Scientist: The target is acyl carrier protein from Anaerotignum: MLTELIEMIKDTFAPEVEVTGDTAIKTDLNLDSFEIINLIGMLEDKYNIDINALDIVSLITVHDICNYIENKKLS

The starting antibody Fv, numbered sequentially along each chain, is: VH: DVQLQESGPSLVKPSQTLSLTCSVTGDSVTNRRWSWIRKFPGNRLEYMGYVSLSGDTSYNPSLKSRISITRDTSKNQYYLDLNSVTTEDTATYYCANLPLSYWGQGTLVTVSA VL: DIVLTQSPATLSVTPGNSVSLSCRASQSVAYSVHWYQQKSHESPRLLIKYASQRESGIPSRFRGRGRGTRFRLSINSVETEDFGMYFCQQRLSVNLTFGGGTKLEIK

Structure prediction before any mutation:
């Protein structure tokens, strides 16, 4: 999942920084609010999950996203 | 893989409720987000709404007072109800997942006296 | 509502030539524009998701580009099976909207 998510981020946003599990979505990738909403939609589509709007604030790093998705698939 | 099939009446009278069924095969109706899309004469597509994995709904504001989308996990189906139809609701109705990668074949519904 | 304006409304092309279809959004949708093909008597078919990502099974002659408010679908070396309607659609907002479509027809 982590590798797959990293590739999706690189393909979509073409960031100038290395993307790892510790990469911060907002601050390291410098994404605005529209780009974050776009990323959330991509995750929902790819993994067939509902991402609760209140949970978005807790998704700081790529690793946080991976954990969130895994927990959603377990429930 | 996932297949969708619309069913329901092809003719509905004005002021009545248009009711359609989407039968889902290849996955459980609870495992995806499911939508209804319609295509008017003249090739205009309109998103109508969807039901989420949890069963919550979201509707096009232009239809919100008239539309209901529900599902039945035991039959593996989901449904469209559109109340108080007029001739302007004549369209081909499609069921589709969200993100619109799987579509049914479409069913033409004519609203006429 | 986010309005998508597609141009041209009709595009006539000889097979083997390349074309570009335009979709403009009334406000920024980031990369959240998706392209569909609909041939006569068929359901819409997803071609491109998130501006540039081809759906599985879509030929490489279909390419999408854009960000923000301006998006394009390119078809390199149009084949006879490519004629039909093309729609763009945004899903940045929960209220999804479609463009009015471009008809691709044989010249």
């Amino acid at each position: 999942m982590l590798t797959e998510l990293i590739e999706m981020i690189k393909d979509t946003f073409a960031p100038e920084v290395e993307v790892t599990g510790d990469t911060a979505i907002k601050t390291d990738l410098n994404l605005d609010s529209f780009e974050i909403i776009n990323l959330i939609g991509m995750l929902e589509d790819k993994y067939n999950i509902d991402i609760n709007a209140l949970d978005i604030v807790s998704l700081i790093t790529v690793h946080d996203i991976c954990n969130y998705i895994e927990n959603k698939k377990l429930s | 893989d996932v297949q969708l099939q619309e069913s329901g009446p092809s003719l509905v009278k004005p002021s009545q409720t248009l009711s359609l069924t989407c039968s889902v095969t290849g996955d459980s109706v609870t495992n995806r987000r499911w939508s209804w899309i319609r295509k008017f004469p003249g090739n205009r597509l309109e998103y109508m709404g969807y039901v989420s994995l949890s069963g919550d709904t979201s509707y096009n504001p232009s239809l919100k007072s008239r539309i209901s989308i529900t599902r039945d996990t035991s039959k593996n189906q989901y449904y469209l109800d559109l109340n108080s139809v007029t001739t302007e609701d004549t369209a081909t109705y499609y069921c589709a997942n969200l993100p619109l990668s799987y579509w049914g074949q479409g069913t033409l519904v004519t609203v006429s006296a | 509502d986010i309005v998508l304006t597609q141009s041209p409304a009709t595009l006539s092309v000889t097979p083997g030539n390349s074309v570009s279809l335009s979709c403009r959004a009334s406000q920024s949708v980031a990369y959240s524009v998706h392209w569909y093909q609909q041939k006569s008597h068929e359901s819409p078919r997803l071609l491109i998701k998130y501006a540039s990502q081809r759906e599985s099974g879509i030929p490489s002659r279909f390419r999408g580009r854009g960000r923000g408010t301006r998006f394009r679908l390119s078809i390199n070396s149009v084949e006879t099976e490519d004629f039909g309607m093309y729609f763009c659609q945004q899903r940045l907002s929960v209220n999804l909207t479609f463009g009015g479509g471009t008809k691709l027809e044989i010249k």

Colleague: The structures and outcomes here are all model predictions, untested by experiment.

Scientist: Light Ser32, in CDR-L1, hydrogen-bonds through its backbone to target Asn38. Would a Ser32 to Glu variant outcompete the parent, our best design so far?

Colleague: No, it is predicted to lose badly, with no reliable docking. Glutamate probably brings unwelcome bulk and negative charge up to an acidic target.

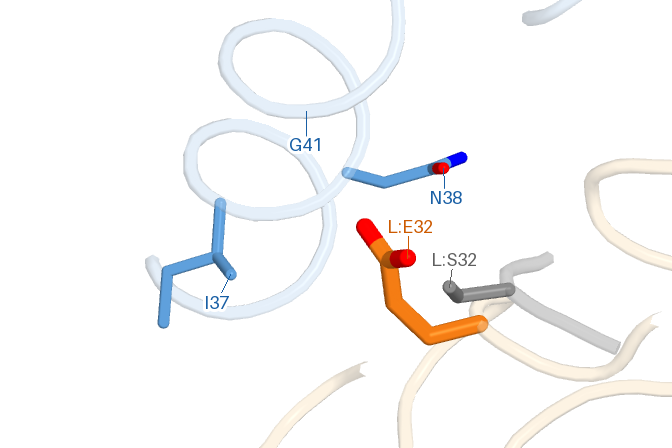
Light Ser32 to Glu near target Ile37, Asn38 and Gly41, with the old side chain gray, the new one orange and target residues blue. Dashes in these pictures mark polar contacts in a single prediction; the discussion ignores those that don't recur across predictions.

Scientist: In CDR-L3, light Arg91 forms a salt bridge with target Asp45, and light Leu92 rests against target Phe34, Ile37 and Asn38. Do Arg91 to Gly and Leu92 to Arg together compromise recognition?

Colleague: Yes, predicted recognition suffers severely, and the pose becomes uncertain. Removing a charge pair or putting charge on a hydrophobic patch could each be responsible.

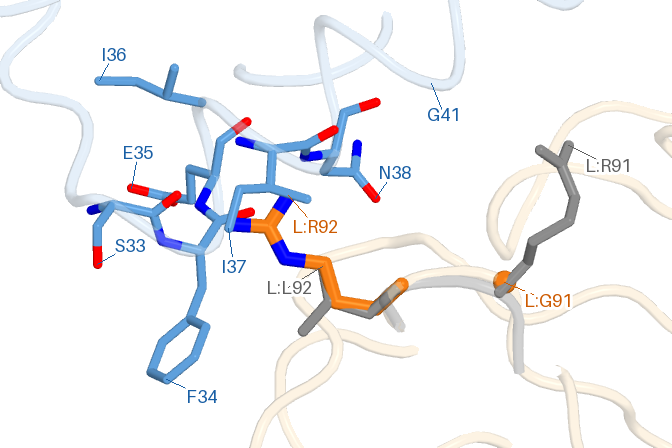
Light Arg91 to Gly and Leu92 to Arg, overlaid on the parent's pose near target Phe34, Ile37, Asn38 and Gly41.

Scientist: Light Tyr50, in CDR-L2, lies against target Asn38, Met42 and Asp45, hydrogen-bonding to Asp45 and the Gly41 and Met42 backbone. Would Tyr50 to Asn, with light Arg91 to His at the Asp45 salt bridge, bind weaker or stronger?

Colleague: Much weaker, the model suggests, and no convincing pose emerges. Asparagine lacks the ring's surface and reach, though this pair alone cannot assign blame.

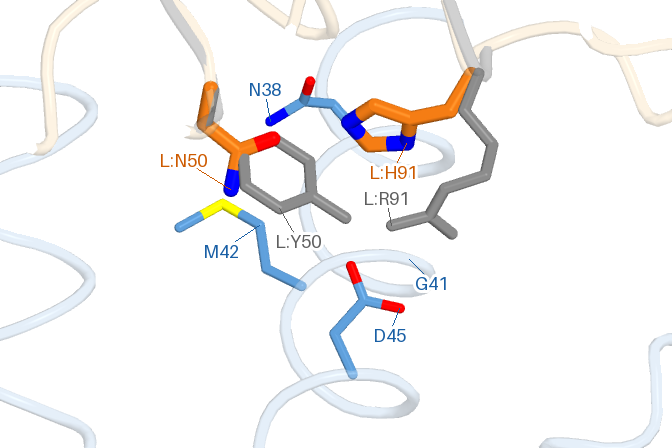
Light Tyr50 to Asn and Arg91 to His, overlaid on the parent's pose near target Asn38, Gly41, Met42 and Asp45.

Scientist: Light Tyr31 touches target Phe13 and, like Ser32, bonds through its backbone to target Asn38. Would light Tyr31 to Val, Ser32 to Asn and Tyr50 to Arg be expected to raise or lower binding?

Colleague: Lower it sharply, by prediction, leaving the placement unresolved. Losing two aromatic rings plausibly strips away much of the packing.

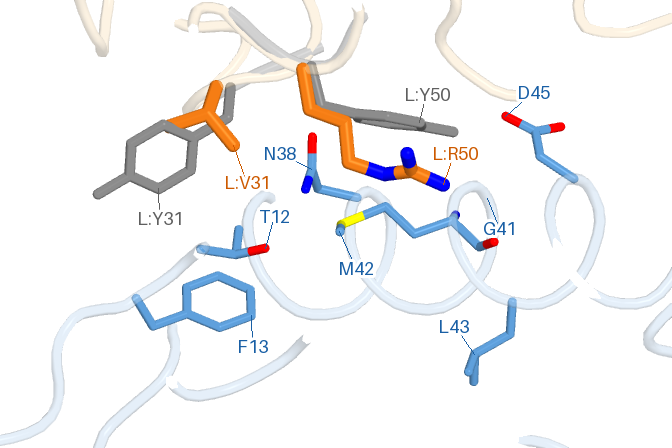
Light Tyr31 to Val and Tyr50 to Arg, overlaid on the parent's pose near target Phe13, Asn38, Met42 and Asp45.

Scientist: With only light Ser32 to Asn, at that backbone bond to target Asn38, is binding tightened or loosened?

Colleague: Loosened, by the look of the prediction. The new asparagine merely grazes Asn38. Light Tyr31 gains packing there, but heavy Leu53 loses its packing on target Asp50. A larger polar group seems to fit poorly.

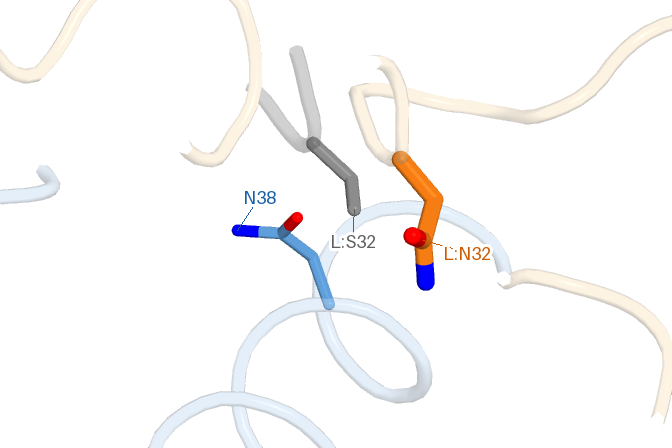
Light Ser32 to Asn beside target Asn38.

Scientist: What's the binding outcome of light Arg91 to His alone, at the salt bridge with target Asp45?

Colleague: No meaningful shift is predicted, so the parent stays. Histidine makes no stable target contact, while light Ser32 gains a hydrogen bond to target Asn38. The bridge looks dispensable here, which points to light Tyr50 to Asn as the main problem in the earlier pair.

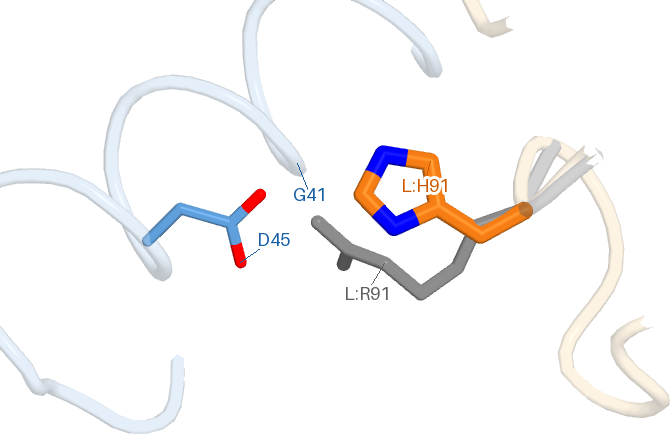
Light Arg91 to His near target Gly41 and Asp45.

Scientist: Back to light Leu92, against target Phe34, Ile37 and Asn38. Would a Leu92 to Glu variant outcompete the parent?

Colleague: No, it is expected to fall far behind, without a dependable pose. A carboxylate would likely give up water for little return on this largely hydrophobic patch.

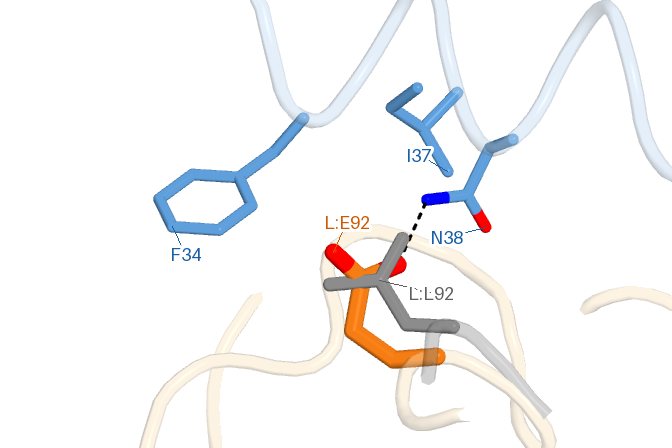
Light Leu92 to Glu near target Phe34, Ile37 and Asn38.

Scientist: Does light Leu92 to Tyr compromise recognition of that same patch?

Colleague: Yes, in the model, though less severely than glutamate. Docking is again uncertain. The rigid ring may be too bulky, so shape probably matters alongside hydrophobicity.

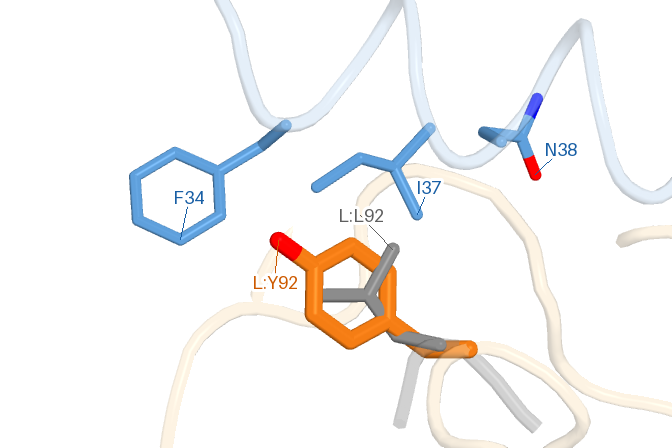
Light Leu92 to Tyr near target Phe34, Ile37 and Asn38.

Scientist: Heavy Ser52, in CDR-H2, only brushes target Asp50. Combine Ser52 to Tyr with light Ser32 to Leu and Leu92 to Met, both beside target Asn38. Weaker binding or stronger?

Colleague: Stronger, the model suggests, and this becomes the parent. Heavy Tyr52 packs against Asp50, while light Leu32, Met92 and Ala30 gather around target Ile37. Light Tyr31 adds packing on target Phe34 and Asn38. Heavy Arg33 loses its contacts with target Glu44, and heavy Leu53 leaves target Ile49. Enclosing Ile37 in nonpolar side chains may outweigh those losses, but no single edit can take the credit.

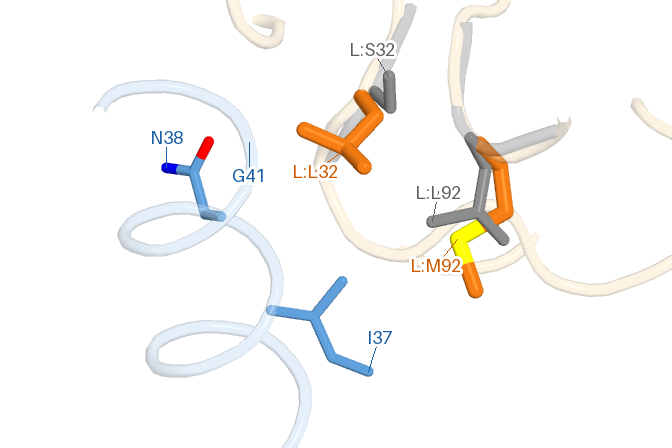
Light Ser32 to Leu and Leu92 to Met near target Ile37, Asn38 and Gly41, with the old binder overlaid on the new pose.

Scientist: Light Leu32 now sits against target Ile37. Would Leu32 to Glu be expected to raise or lower binding?

Colleague: Lower it greatly, by prediction. Glutamate still reaches Ile37, and heavy Arg33 and light Tyr50 even gain hydrogen bonds to the target backbone. Burying an acid beside isoleucine probably costs more than those return, consistent with the earlier glutamate here.

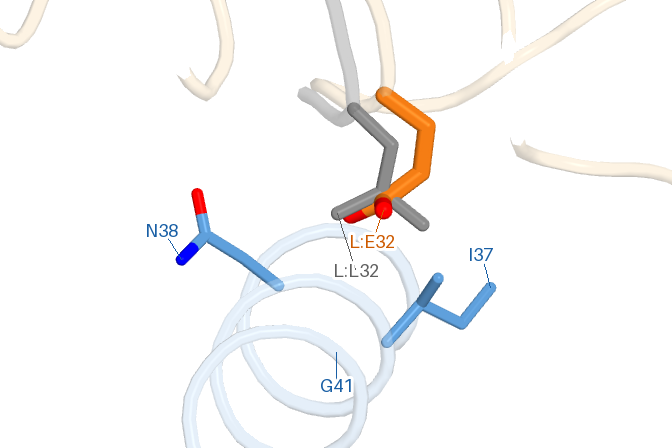
Light Leu32 to Glu near target Ile37, Asn38 and Gly41.

Scientist: Heavy Tyr50 has no lasting target contact, heavy Leu53 leans on target Asn48, and light Tyr50 engages target Met42 and Asp45. With heavy Tyr50 to Ser, heavy Leu53 to Ser and light Tyr50 to Lys, is binding tightened or loosened?

Colleague: Greatly loosened in the prediction, with no settled pose. Every variant replacing light Tyr50 has fared badly, suggesting its ring and hydroxyl matter, though other edits always came along.

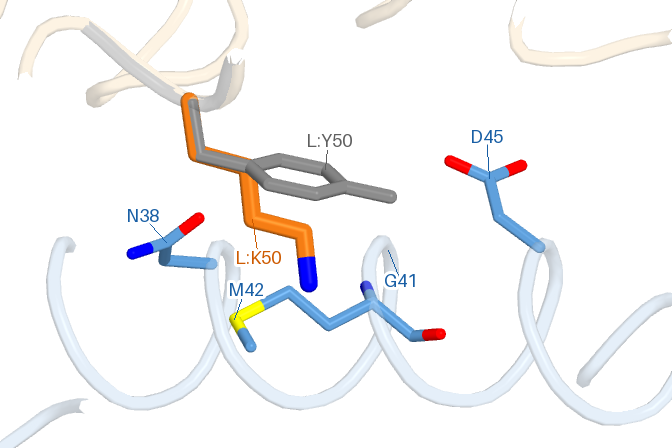
Light Tyr50 to Lys, overlaid on the parent's pose near target Asn38, Gly41, Met42 and Asp45.

Scientist: Light Ser28 skims target Phe34, and light Tyr31 covers target Phe34, Glu35 and Asn38. Light Arg91 now touches target Gly41 and pairs with Glu44 and Asp45. What's the outcome of Ser28 to Gly, Tyr31 to Gly and Arg91 to Ser?

Colleague: A large predicted reduction in binding, with no trustworthy docking. Together they remove a ring and a charge, and the glycines may make CDR-L1 floppier.

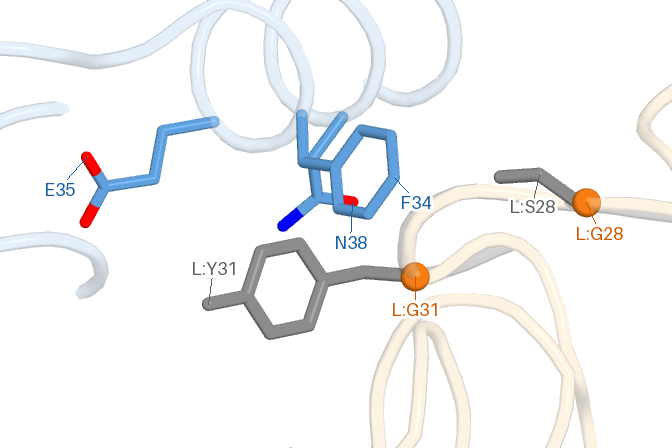
Light Ser28 to Gly and Tyr31 to Gly, overlaid on the parent's pose near target Phe34, Glu35 and Asn38.

Scientist: Heavy Leu53 rests on target Asn48, which heavy Leu98 in CDR-H3 hardly reaches. Would a variant with Leu53 to Thr and Leu98 to Arg outcompete the parent?

Colleague: Yes, it is predicted to, and both edits carry forward. Each new residue only grazes Asn48. The gains appear at heavy Arg33, which now packs against Asn48 and hydrogen-bonds to the backbone of target Glu44 and Ile49. The pair may let Arg33 settle better, and added positive charge could suit this acidic region.

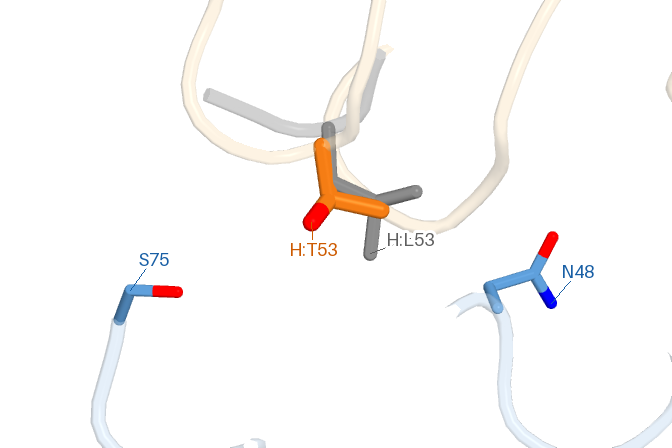
Heavy Leu53 to Thr near target Asn48 and Ser75.

Scientist: Heavy Arg32 lies against target Asn48, heavy Pro99 against target Asp45, and light Ser28 just reaches target Phe34. Do Arg32 to Ser, Pro99 to Gly and Ser28 to Ala compromise recognition?

Colleague: Yes, predicted recognition drops steeply, and the pose is unclear. Lost packing, lost charge or a more flexible CDR-H3 could each contribute.

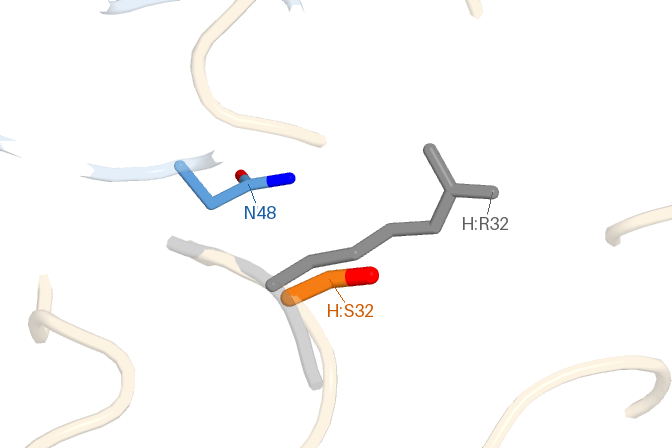
Heavy Arg32 to Ser, overlaid on the parent's pose near target Asn48.

Scientist: Light Ala30 nestles against target Phe34 and Ile37. Would an Ala30 to Gly variant bind weaker or stronger?

Colleague: Much weaker, according to the model. Glycine keeps only a glancing contact with Phe34. Light Leu32 picks up target Asn38, but heavy Arg33 loses its Asn48 packing and Ile49 backbone bond. That one methyl probably fills a hydrophobic gap and steadies the loop.

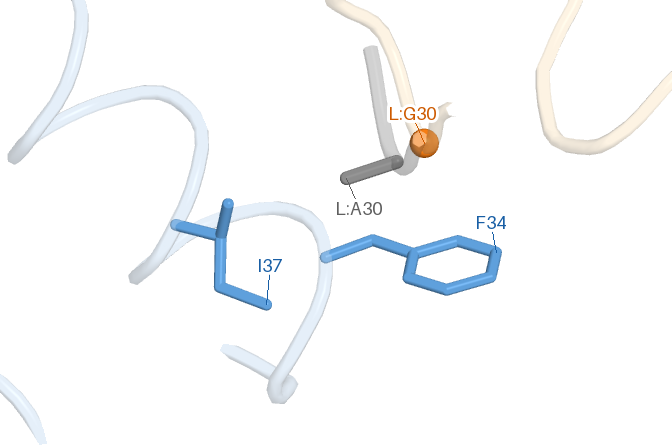
Light Ala30 to Gly near target Phe34 and Ile37.

Scientist: Heavy Arg32 and Arg33, in CDR-H1, both contact target Asn48. Arg33 also bridges to target Asp45 and Asp50 and bonds to the Glu44 and Ile49 backbone. Would Arg32 to Leu and Arg33 to His, plus light Tyr31 to Phe over target Phe34, Glu35 and Asn38, be expected to raise or lower binding?

Colleague: Lower it a great deal, by prediction. Heavy Leu32 and light Phe31 keep the old packing, but heavy His33 contacts only Asn48, and light Leu32 leaves target Ile37. Heavy Arg98 takes up both salt bridges, apparently without compensating. Losing Arg33's network is the likeliest cause, though it isn't isolated.

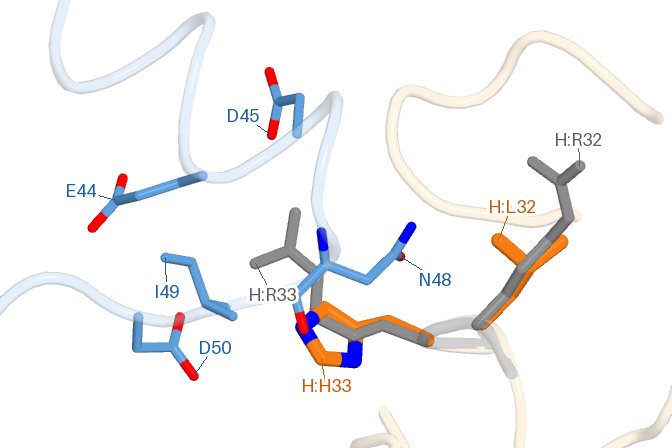
Heavy Arg32 to Leu and Arg33 to His near target Glu44, Asp45, Asn48, Ile49 and Asp50.

Scientist: Heavy Tyr52 packs against target Asp50. With Tyr52 to Asn, is binding tightened or loosened?

Colleague: Tightened, by the look of the prediction, making this the parent. Asparagine hydrogen-bonds to Asp50, and heavy Tyr50 now packs against that aspartate. A compact hydrogen-bond donor seems to suit the carboxylate better than a bulky ring at this position.

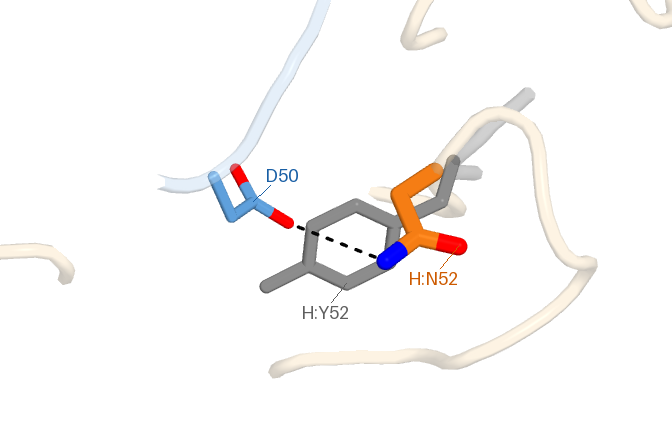
Heavy Tyr52 to Asn beside target Asp50.

Scientist: Heavy Arg32 touches target Asn48, while heavy Arg33 and light Arg91 form salt bridges with target Glu44, Asp45 and Asp50 between them. What's the outcome of Arg32 to His, Arg33 to Tyr and Arg91 to Tyr?

Colleague: A large predicted reduction in binding, with no credible pose. Removing three positive charges probably leaves the acidic cluster short of partners.

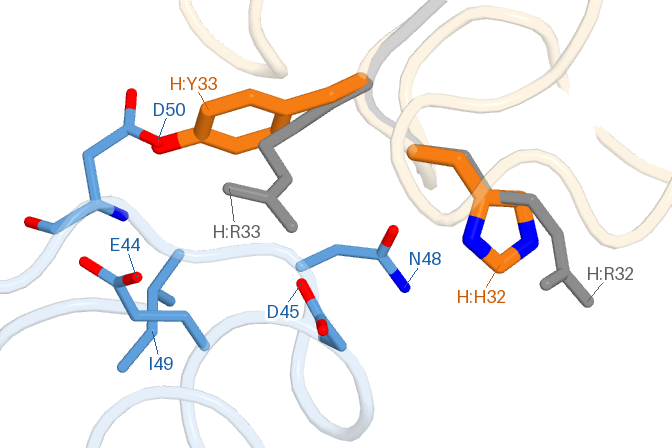
Heavy Arg32 to His and Arg33 to Tyr, overlaid on the parent's pose near target Glu44, Asp45, Asn48, Ile49 and Asp50.

Scientist: Which design comes out best overall?

Colleague: The one carrying heavy Asn52, Thr53 and Arg98 with light Leu32 and Met92. It is predicted to bind far better than the start, with a confidently modelled interface: VH: DVQLQESGPSLVKPSQTLSLTCSVTGDSVTNRRWSWIRKFPGNRLEYMGYVNTSGDTSYNPSLKSRISITRDTSKNQYYLDLNSVTTEDTATYYCANRPLSYWGQGTLVTVSA VL: DIVLTQSPATLSVTPGNSVSLSCRASQSVAYLVHWYQQKSHESPRLLIKYASQRESGIPSRFRGRGRGTRFRLSINSVETEDFGMYFCQQRMSVNLTFGGGTKLEIK

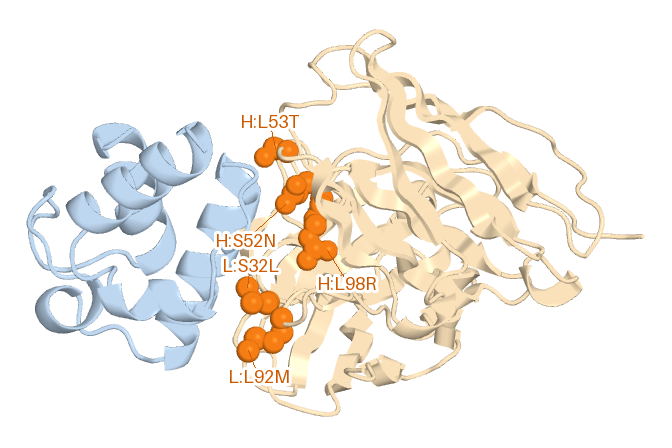
The whole final complex, with the target pale blue, the binder pale orange and side chains that differ from the start as orange spheres.

Scientist: So what does this target want from a binder?

Colleague: Around its helical Phe34 and Ile37, the predictions favor snug nonpolar side chains: light Ala30, Leu32 and Met92, with aromatic light Tyr31 alongside. They favor keeping light Tyr50 to cover target Met42 and hydrogen-bond to Asp45, where heavy Pro99 also packs.

For target Glu44, Asp45 and the Asn48 to Asp50 loop, they favor positive charge and hydrogen-bond donors, notably heavy Arg33 and Asn52, supported by heavy Arg32 and Tyr50. Light Arg91 joins in, although histidine was tolerated there in the starting design. Light framework Arg67 pairs with target Asp32, but no variant probes it.

They disfavor glutamate at light 32 or 92, asparagine at light 32, tyrosine at light 92, glycine at light 30, and combinations that strip out the contacting tyrosines or arginines.